# Side-chain replacements in a minibinder for ribosomal-protein-alanine N-acetyltransferase

The target is ribosomal-protein-alanine N-acetyltransferase from Pseudomonadota.

Target sequence: MRSADEAFPVFSLSDCTLRCIRGDDIEQVYAGLSHPQVIAHYGVSYASLAATGAQMQWYEQLLSARMGIWWAVAGADDVLIGACGFNDWNHEHHSVEMGYWLLPEYWQRGLLQRGLPRIMRYAFEALNVHRIHVDIEPENIASCRLVEKLGFTHEGTLRDVECKNGRYLSLHQYSLLASDHAARALLAG

Starting binder sequence: MKYVIPEWYLRKVIRKARRDGRNASILLRLYRLLGYDPDEFLDENGEFKSDEAFEEFARRMLAR

Predicted starting complex, target first:
């Protein structure tokens, strides 16, 4: 059974819309998840448009299975320019992992800084989530600064915890609790 | 139609559960969504019987 609101939660912002990811977004998803700058510090990449079908299925199946929810970040003319959302929704421990990416030409415009609070409010209020967590490669300075500005706590760093493309990588662990000051301030506004 | 999990995601969730058993509930839910019953790997408290049971469970998930 889907949530009480069968309609997908859409959030309109001044310069983008957070909407349901559609099948015809696949070309833009492929453009992002094959772009060297995007995939340098993002854990997923695709070598072809056809292979990107797995990503599109992942977005759809997370939602239908109540394992998560992801939004398209849609710019002008309703064109997907990135994505953000939650996966690994743990119904026992009331936690979700947050993830996001944007095409590089849309970086440094504050889109995620404005958009992420909207989906974070949704997670805390509509999904009854207590803990939002995110893993970020230390070298991804912009992402680290973003979640710190949003009030996430740096819990620690898992040293050389993964091996990808023949290189070891570390992961900074960040979290935000519904009871944290930043989250309470978000929910008050 | 059966739920289909991308291999990269399945491997990620397995790695997280191996590091921290609190993530095992996500794996168990995925296993049930694939149409299988995990009971043979679990004790009466719903936890994996052993590390060997967890690894056999993970192997079966990846083989599907």
């Amino acid at each position: 059974m889907r949530s009480a609101d069968e309609a997908f939660p859409v959030f309109s912002l001044s310069d983008c819309t957070l909407r349901c990811i559609r099948g015809d977004d696949i070309e833009q998803v492929y453009a992002g998840l094959s772009h060297p700058q995007v995939i340098a510090h993002y854990g997923v990449s695709y070598a072809s448009l056809a292979a990107t079908g797995a990503q599109m299925q992942w977005y759809e199946q997370l939602l239908s299975a109540r394992m998560g929810i992801w939004w398209a970040v849609a710019g002008a003319d309703d064109v997907l320019i990135g994505a953000c959302g939650f996966n690994d929704w743990n119904h026992e421990h009331h936690s979700v992992e947050m993830g996001y990416w944007l095409l590089p030409e849309y970086w440094q415009r504050g889109l995620l800084q404005r958009g992420l609070p909207r989906i974070m409010r949704y997670a805390f209020e509509a999904l009854n989530v207590h803990r939002i967590h995110v893993d970020i490669e230390p070298e991804n300075i912009a992402s680290c600064r973003l979640v710190e500005k949003l009030g996430f706590t740096h819990e620690g760093t898992l040293r050389d915890v993964e091996c990808k493309n023949g290189r070891y990588l570390s992961l900074h662990q960040y979290s935000l609790l519904a009871s944290d000051h930043a989250a309470r301030a978000l929910l008050a506004g | 139609m059966k739920y289909v999990i991308p291999e990269w995601y399945l491997r990620k969730v397995i790695r997280k559960a191996r590091r921290d058993g609190r993530n095992a509930s996500i794996l168990l839910r995925l296993y049930r969504l694939l149409g299988y019953d995990p009971d043979e790997f679990l004790d009466e408290n719903g936890e994996f019987k052993s590390d060997e049971a967890f690894e056999e469970f993970a192997r079966r998930m990846l083989a599907r």

Every structure and every effect on binding described here comes from computation, not from experiment.

## Step 1: V4->Q, K16->R, L30->R

Binder V4, in the N-terminal loop, hydrogen-bonds through its backbone to target Q61. Binder K16, in helix 1, forms salt bridges with target D88 and E97, and binder L30, in helix 2, rests on target M67.

Computed binding goes down sharply, so the starting sequence remains the working design. The variant has no reliable placement on the target. Arginine preserves the charge at 16 but changes its reach, and at 30 it brings charge to a nonpolar contact; either could be costly.

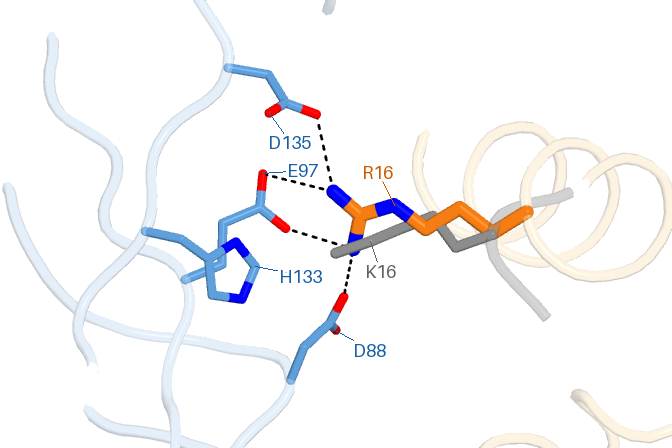
Binder K16->R near target D88, E97, H133 and D135, with the old side chain gray, the new one orange and target residues blue. In every panel, a dashed line is a polar contact in that particular model; a bond that most other predictions lack is treated as absent in the text.

## Step 2: W8->Y, K12->Y, V13->H

All three sit in binder helix 1. W8 lies against target V44 and W58 and hydrogen-bonds to Y46. Binder K12 pairs with target E97, while binder V13 grazes target D88.

The modelled interaction gets much weaker, with no dependable pose, and the replacements are dropped. Shrinking the aromatic ring system at 8 and removing the charge at 12 are both plausible causes.

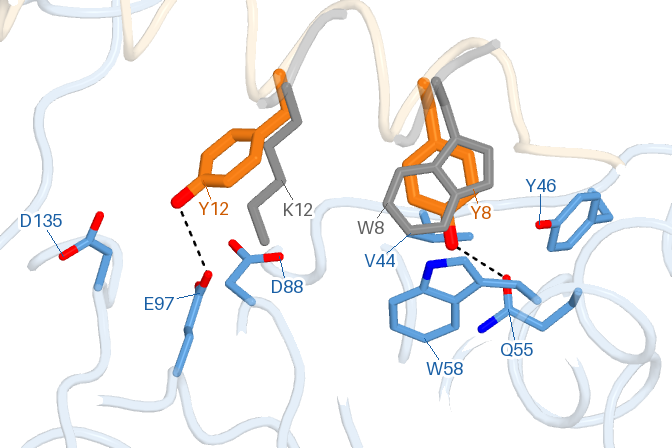
Binder W8->Y and K12->Y among target V44, Y46, W58, D88 and E97.

## Step 3: R22->K, R29->P

In helix 2, binder R22 touches target H93 and makes a backbone hydrogen bond to N90. Binder R29 hydrogen-bonds to target H91 and the backbone of A65 and R66.

Predicted affinity is far lower, and the working design stands. No credible complex emerges. Proline cannot supply arginine's hydrogen bonds and tends to break a helix, making it the likelier culprit, though the lysine may contribute.

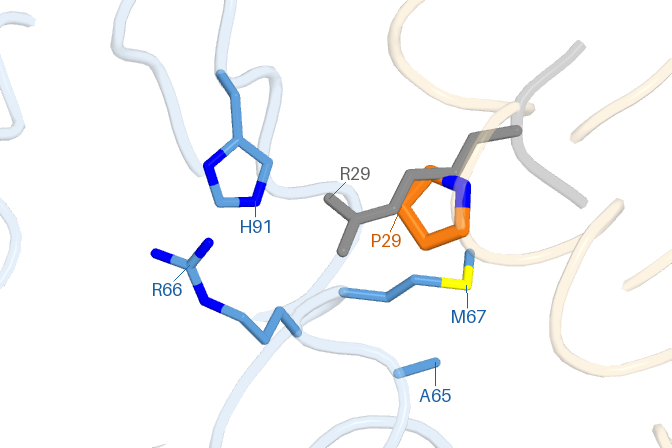
Binder R29->P beside target A65, R66, M67 and H91.

## Step 4: V4->L, P6->L

Both are in the binder's N-terminal loop, where V4 bonds through its backbone to target Q61 and P6 nestles against target A54 and W58.

A steep fall in computed binding rules out the pair, and the pose becomes uncertain. Leucine is nonpolar too, but it lacks the ring with which proline restrains the backbone and presents a compact face to tryptophan. That shape may matter here.

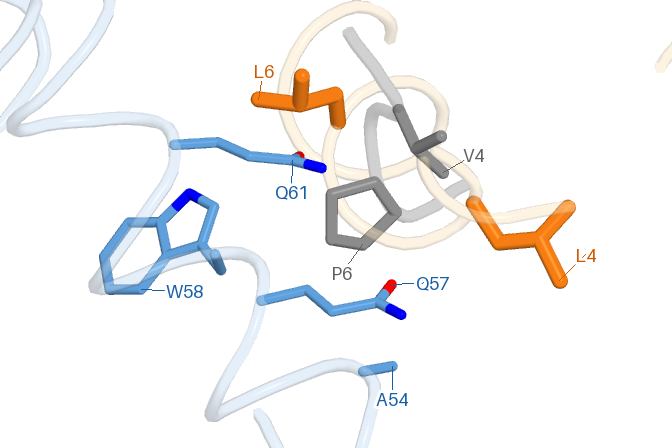
Binder P6->L and V4->L near target A54, Q57, W58 and Q61.

## Step 5: K12->I, R22->L

Binder K12 makes the salt bridge to target E97, and binder R22 meets the target loop at N90 and H93.

With both replaced, the modelled interaction is much weaker and the variant is set aside. It cannot be docked with confidence. Branched hydrocarbon side chains probably suit these polar surroundings poorly, and isoleucine offers target E97 no countercharge.

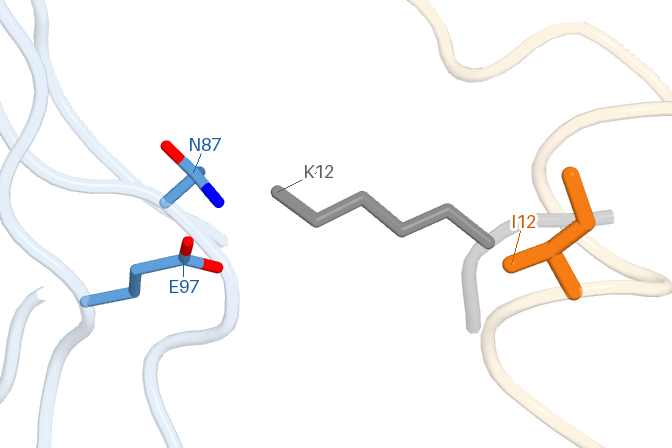
Binder K12->I near target N87 and E97, with the variant overlaid on the earlier design's pose.

## Step 6: Y9->F, R15->L, I26->L

In binder helix 1, Y9 packs against target W58 and D88 and hydrogen-bonds to the latter, while binder R15 forms a salt bridge with target E162. Binder I26, in helix 2, contacts target M67, D88 and N90.

Computed binding drops heavily, leaving no trustworthy pose, and nothing is kept. The replacements remove a hydroxyl, a charge and a particular branching pattern, so lost polar bonds or poorer fit could be responsible.

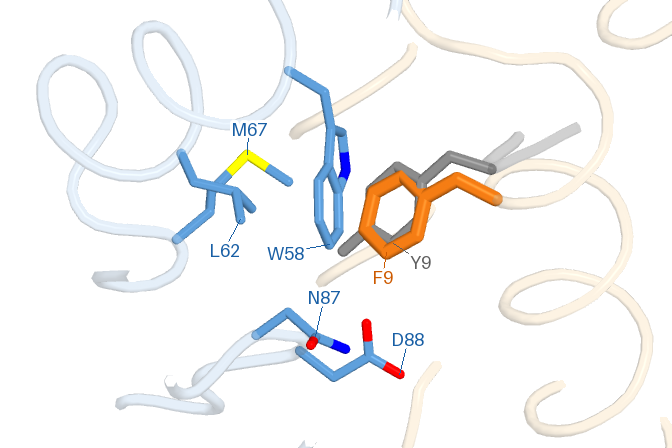
Binder Y9->F amid target W58, L62, M67, N87 and D88.

## Step 7: P6->G, K12->R, R19->M

Binder P6 sits on target A54 and W58, and binder K12 pairs with target E97. Binder R19, late in helix 1, leans on target L158 and V161.

This variant has far lower predicted affinity and no settled position, so it is discarded. Glycine likely loosens the loop while giving up its packing. Retaining a positive charge at 12 is not enough to preserve this combination.

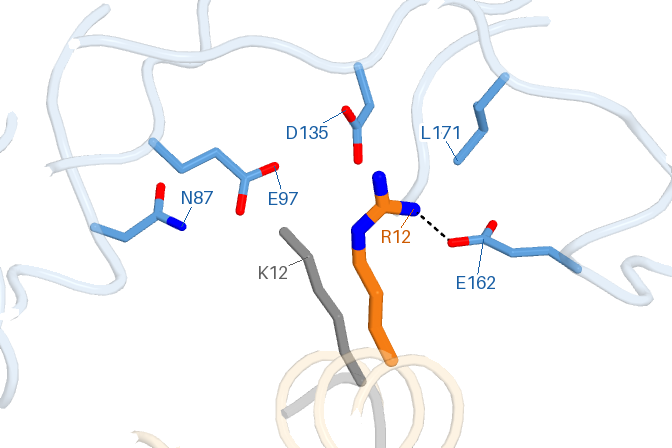
Binder K12->R near target N87, E97, D135, E162 and L171.

## Step 8: K16->Y, L33->E

Binder K16 bridges the acidic target residues D88 and E97. Binder L33, in helix 2, covers target A65.

The modelled interaction weakens greatly, and the working design is unchanged. No convincing pose is found. Tyrosine cannot form lysine's salt bridges, and glutamate is a poor partner for an alanine methyl group, so both may hurt.

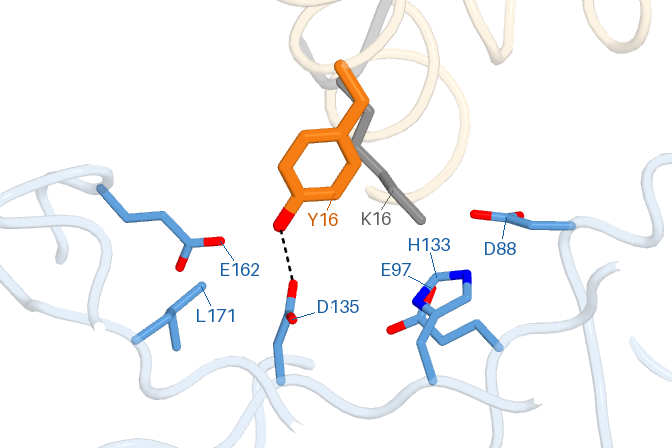
Binder K16->Y with target D88, E97, H133, D135, E162 and L171.

## Step 9: L10->I, N23->Y

Neither binder L10, in helix 1, nor binder N23, in helix 2, has a persistent contact with the target.

Computed binding goes up substantially, and this becomes the working design. Binder Y23 now packs against target D88, while I10 still makes no steady contact. Elsewhere, binder Y3, I5 and Y9 gain packing on target S64, Q61 and L62, respectively. The larger ring may fill space that asparagine left empty, and isoleucine may adjust the binder's own packing, but their shares cannot be separated.

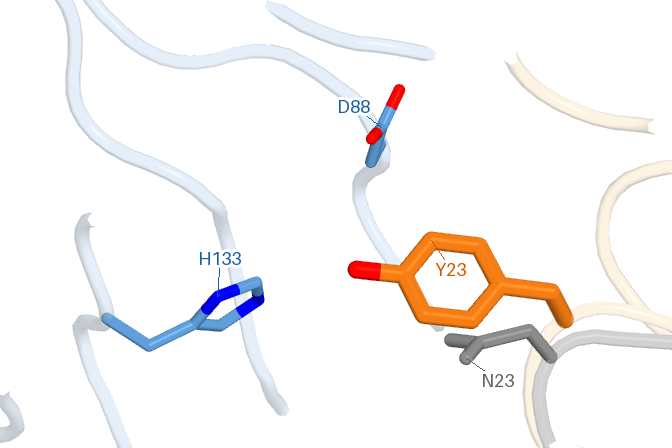
Binder N23->Y beside target D88 and H133.

## Step 10: V13->L, Y31->F, D51->E

Binder V13 only brushes target D88. Binder Y31, in helix 2, and D51, in helix 3, have no lasting target contacts.

Predicted affinity is higher, and all three are carried forward. Binder L13 lightly touches target M67 as well as D88; binder F31 and E51 remain out of contact. New hydrogen bonds join binder Y23 to target D88 and the binder V4 backbone to target Q57, and binder S25 meets target E92. Binder W8 loses its bond to target Y46, while binder Y3 and R29 stop packing on target Q61 and M67, respectively. A small reseating of the binder may explain the net gain.

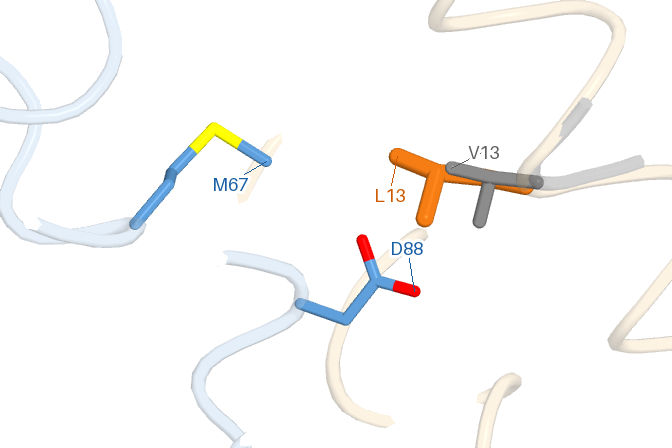
Binder V13->L near target M67 and D88.

## Step 11: Y23->L, I26->T

In helix 2, binder Y23 both packs against and hydrogen-bonds to target D88. Binder I26 lies along target D88, W89 and N90.

The modelled interaction becomes far weaker, without a reliable pose, and both are rejected. Leucine has neither ring nor hydroxyl, and threonine is smaller and more polar than isoleucine. Together they probably undo the fit against this target loop.

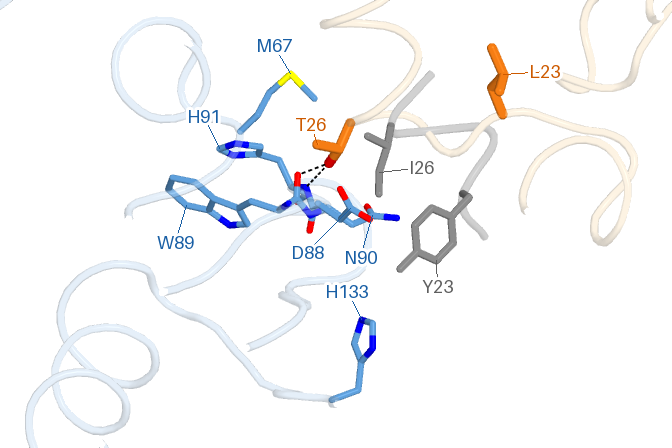
Binder I26->T and Y23->L around target M67, D88, W89, N90 and H133.

## Step 12: I5->V, P6->F

In the binder's N-terminal loop, I5 skims target Q61, A65 and M67. Binder P6 now rests on target Q57 and W58.

Computed binding falls a long way and the placement is doubtful, so the working design stays. Phenylalanine may be too bulky for proline's spot and would free the backbone, although trimming I5 could also count.

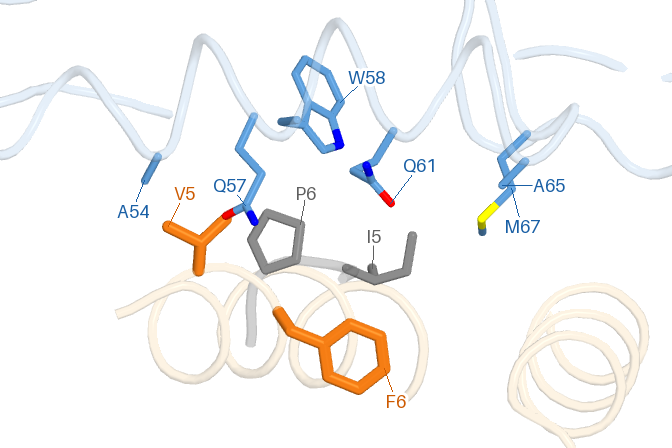
Binder I5->V and P6->F near target Q57, W58, Q61, A65 and M67, superimposed on the earlier design's pose.

## Step 13: V4->Q, P6->I, Y9->K

Binder V4 makes backbone hydrogen bonds to target Q57 and Q61, and binder P6 contacts target Q57 and W58. Binder Y9 packs against target W58, L62, M67 and D88, hydrogen-bonding to both the side chain and backbone of D88.

Predicted affinity is much lower; the variant has no secure pose and is not kept. Lysine could in principle pair with target D88, but is unlikely to replace a ring against the nonpolar residues. The loop replacements may add to the damage.

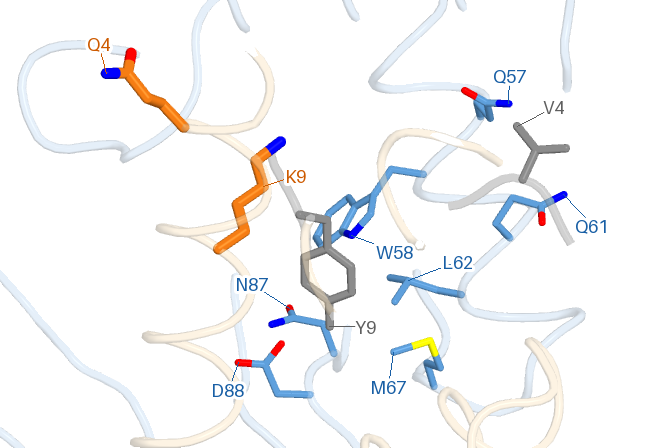
Binder Y9->K and V4->Q near target Q57, W58, Q61, L62 and D88, shown on the earlier design's pose.

## Step 14: G21->P, L28->I

Binder G21, at the start of helix 2, and L28, further along it, make no steady contact with the target.

The modelled interaction gets stronger, and the pair joins the working design. Neither new residue gains a target contact, so contacts do not explain the result. Proline often suits a helix's first turn and may stiffen this one, but isoleucine could equally contribute.

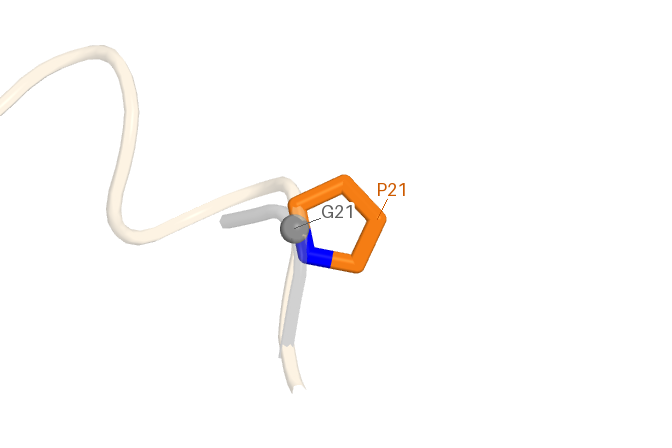
Binder G21->P, with no target residue near enough to draw.

## Step 15: V4->M, P6->E, Y9->P

Binder V4 and P6 hold the N-terminal loop against target Q57, W58 and Q61. Binder Y9 spans target W58, L62 and M67 and hydrogen-bonds to D88.

Down goes computed binding, by a wide margin, and the variant is abandoned with no believable pose. Proline at 9 removes the ring and hydroxyl and may distort helix 1, while glutamate at 6 brings charge to a packing site.

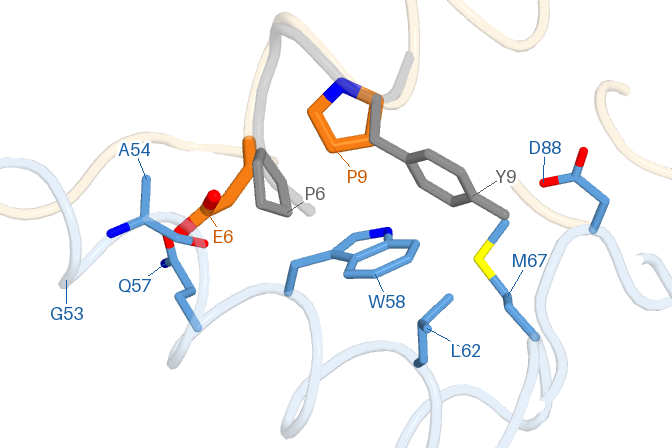
Binder Y9->P and P6->E near target Q57, W58, L62, M67 and D88, laid over the earlier design's pose.

## Step 16: I5->V, R22->Y

Binder I5 makes glancing contact with target Q61, A65 and M67. Binder R22 touches target H93 and bonds through its backbone to N90, but also lies near the like-charged target R131.

Predicted affinity is far lower, so the working design is retained. Binder V5 loses steady contact. Binder Y22 keeps the backbone bond, packs on target N90, S95 and H133, and hydrogen-bonds to S95 and the D88 backbone. Binder W8 regains its bond to target Y46, and binder K12 picks up target D88. However, binder K16 trades target D88 and E97 for D135, and binder Y23 loses its bond to target D88. The new contacts seem to come at the expense of more valuable ones.

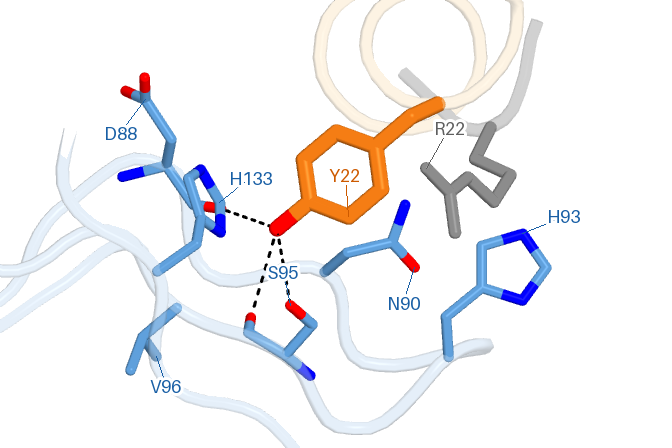
Binder R22->Y among target D88, N90, H93, S95 and H133.

## Step 17: Y3->K, R19->E

Binder Y3, in the N-terminal loop, lies on target S64 and A65. Binder R19 rests against target V161.

Computed binding goes down, and neither replacement is adopted. Binder K3 only grazes target Q61, and binder E19 scarcely reaches target V161. Binder K12 gains a salt bridge to target D88, but binder K16 loses those to target D88 and E97. Thinner packing and the disturbed charge pairing probably both contribute.

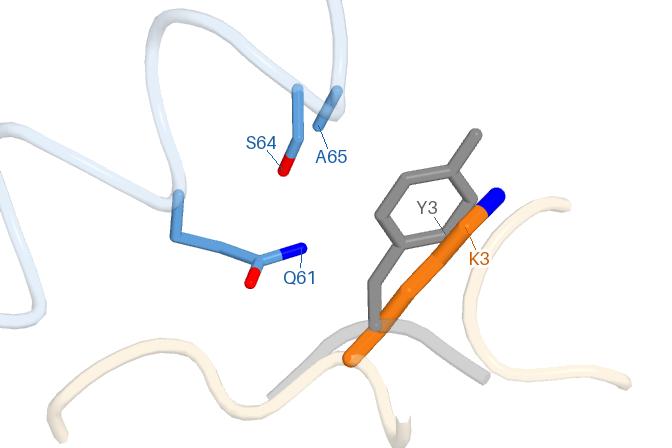
Binder Y3->K beside target Q61, S64 and A65.

## Step 18: P6->N, L30->V

Binder P6 packs against target Q57 and W58, and binder L30 against target M67.

The modelled interaction is much weaker, the pose is unresolved, and the working design stands. Asparagine lacks proline's rigid nonpolar ring, and valine may be too short to reach the methionine.

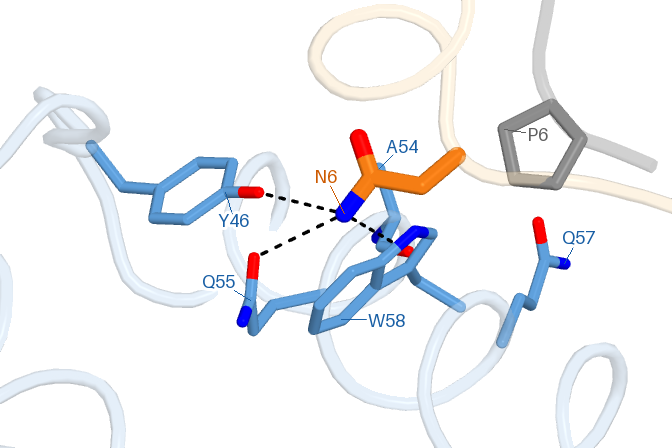
Binder P6->N near target Y46, A54, Q55, Q57 and W58.

## The final design

The best design overall comes from step 14 and carries L10->I, V13->L, G21->P, N23->Y, L28->I, Y31->F and D51->E. Its predicted affinity is far higher than the starting design's, and its interface is modelled with confidence.

Final binder sequence: MKYVIPEWYIRKLIRKARRDPRYASILIRLFRLLGYDPDEFLDENGEFKSEEAFEEFARRMLAR

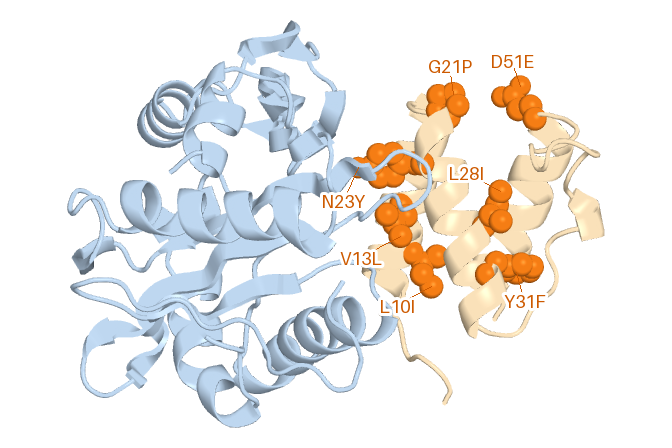
The whole final complex, with the target pale blue, the binder pale orange and side chains that differ from the start as orange spheres.

## What this target wants from a binder

The predictions favor rings against target W58, supplied by binder P6, W8 and Y9, with the binder V4 backbone bonded to target Q57 and Q61. Binder Y3 covers target S64 and A65, and binder L30 gives target M67 a nonpolar partner.

Around acidic target D88 and E97, they favor tyrosines at binder 9 and 23, which hydrogen-bond to D88, and lysines at binder 12 and 16 for the salt bridges. Along the adjoining target loop, binder R22 and S25 provide hydrogen bonds and I26 provides packing. Binder R29 bonds to the backbone of target A65 and R66.

They disfavor replacing binder P6, putting proline at 9 or 29, bringing charge to nonpolar contacts, and adding contacts that displace binder K16 from target D88 and E97. Because replacements always come in groups, these preferences are inferences. Every predicted gain comes from positions that had little or no target contact, with the established contact residues left in place.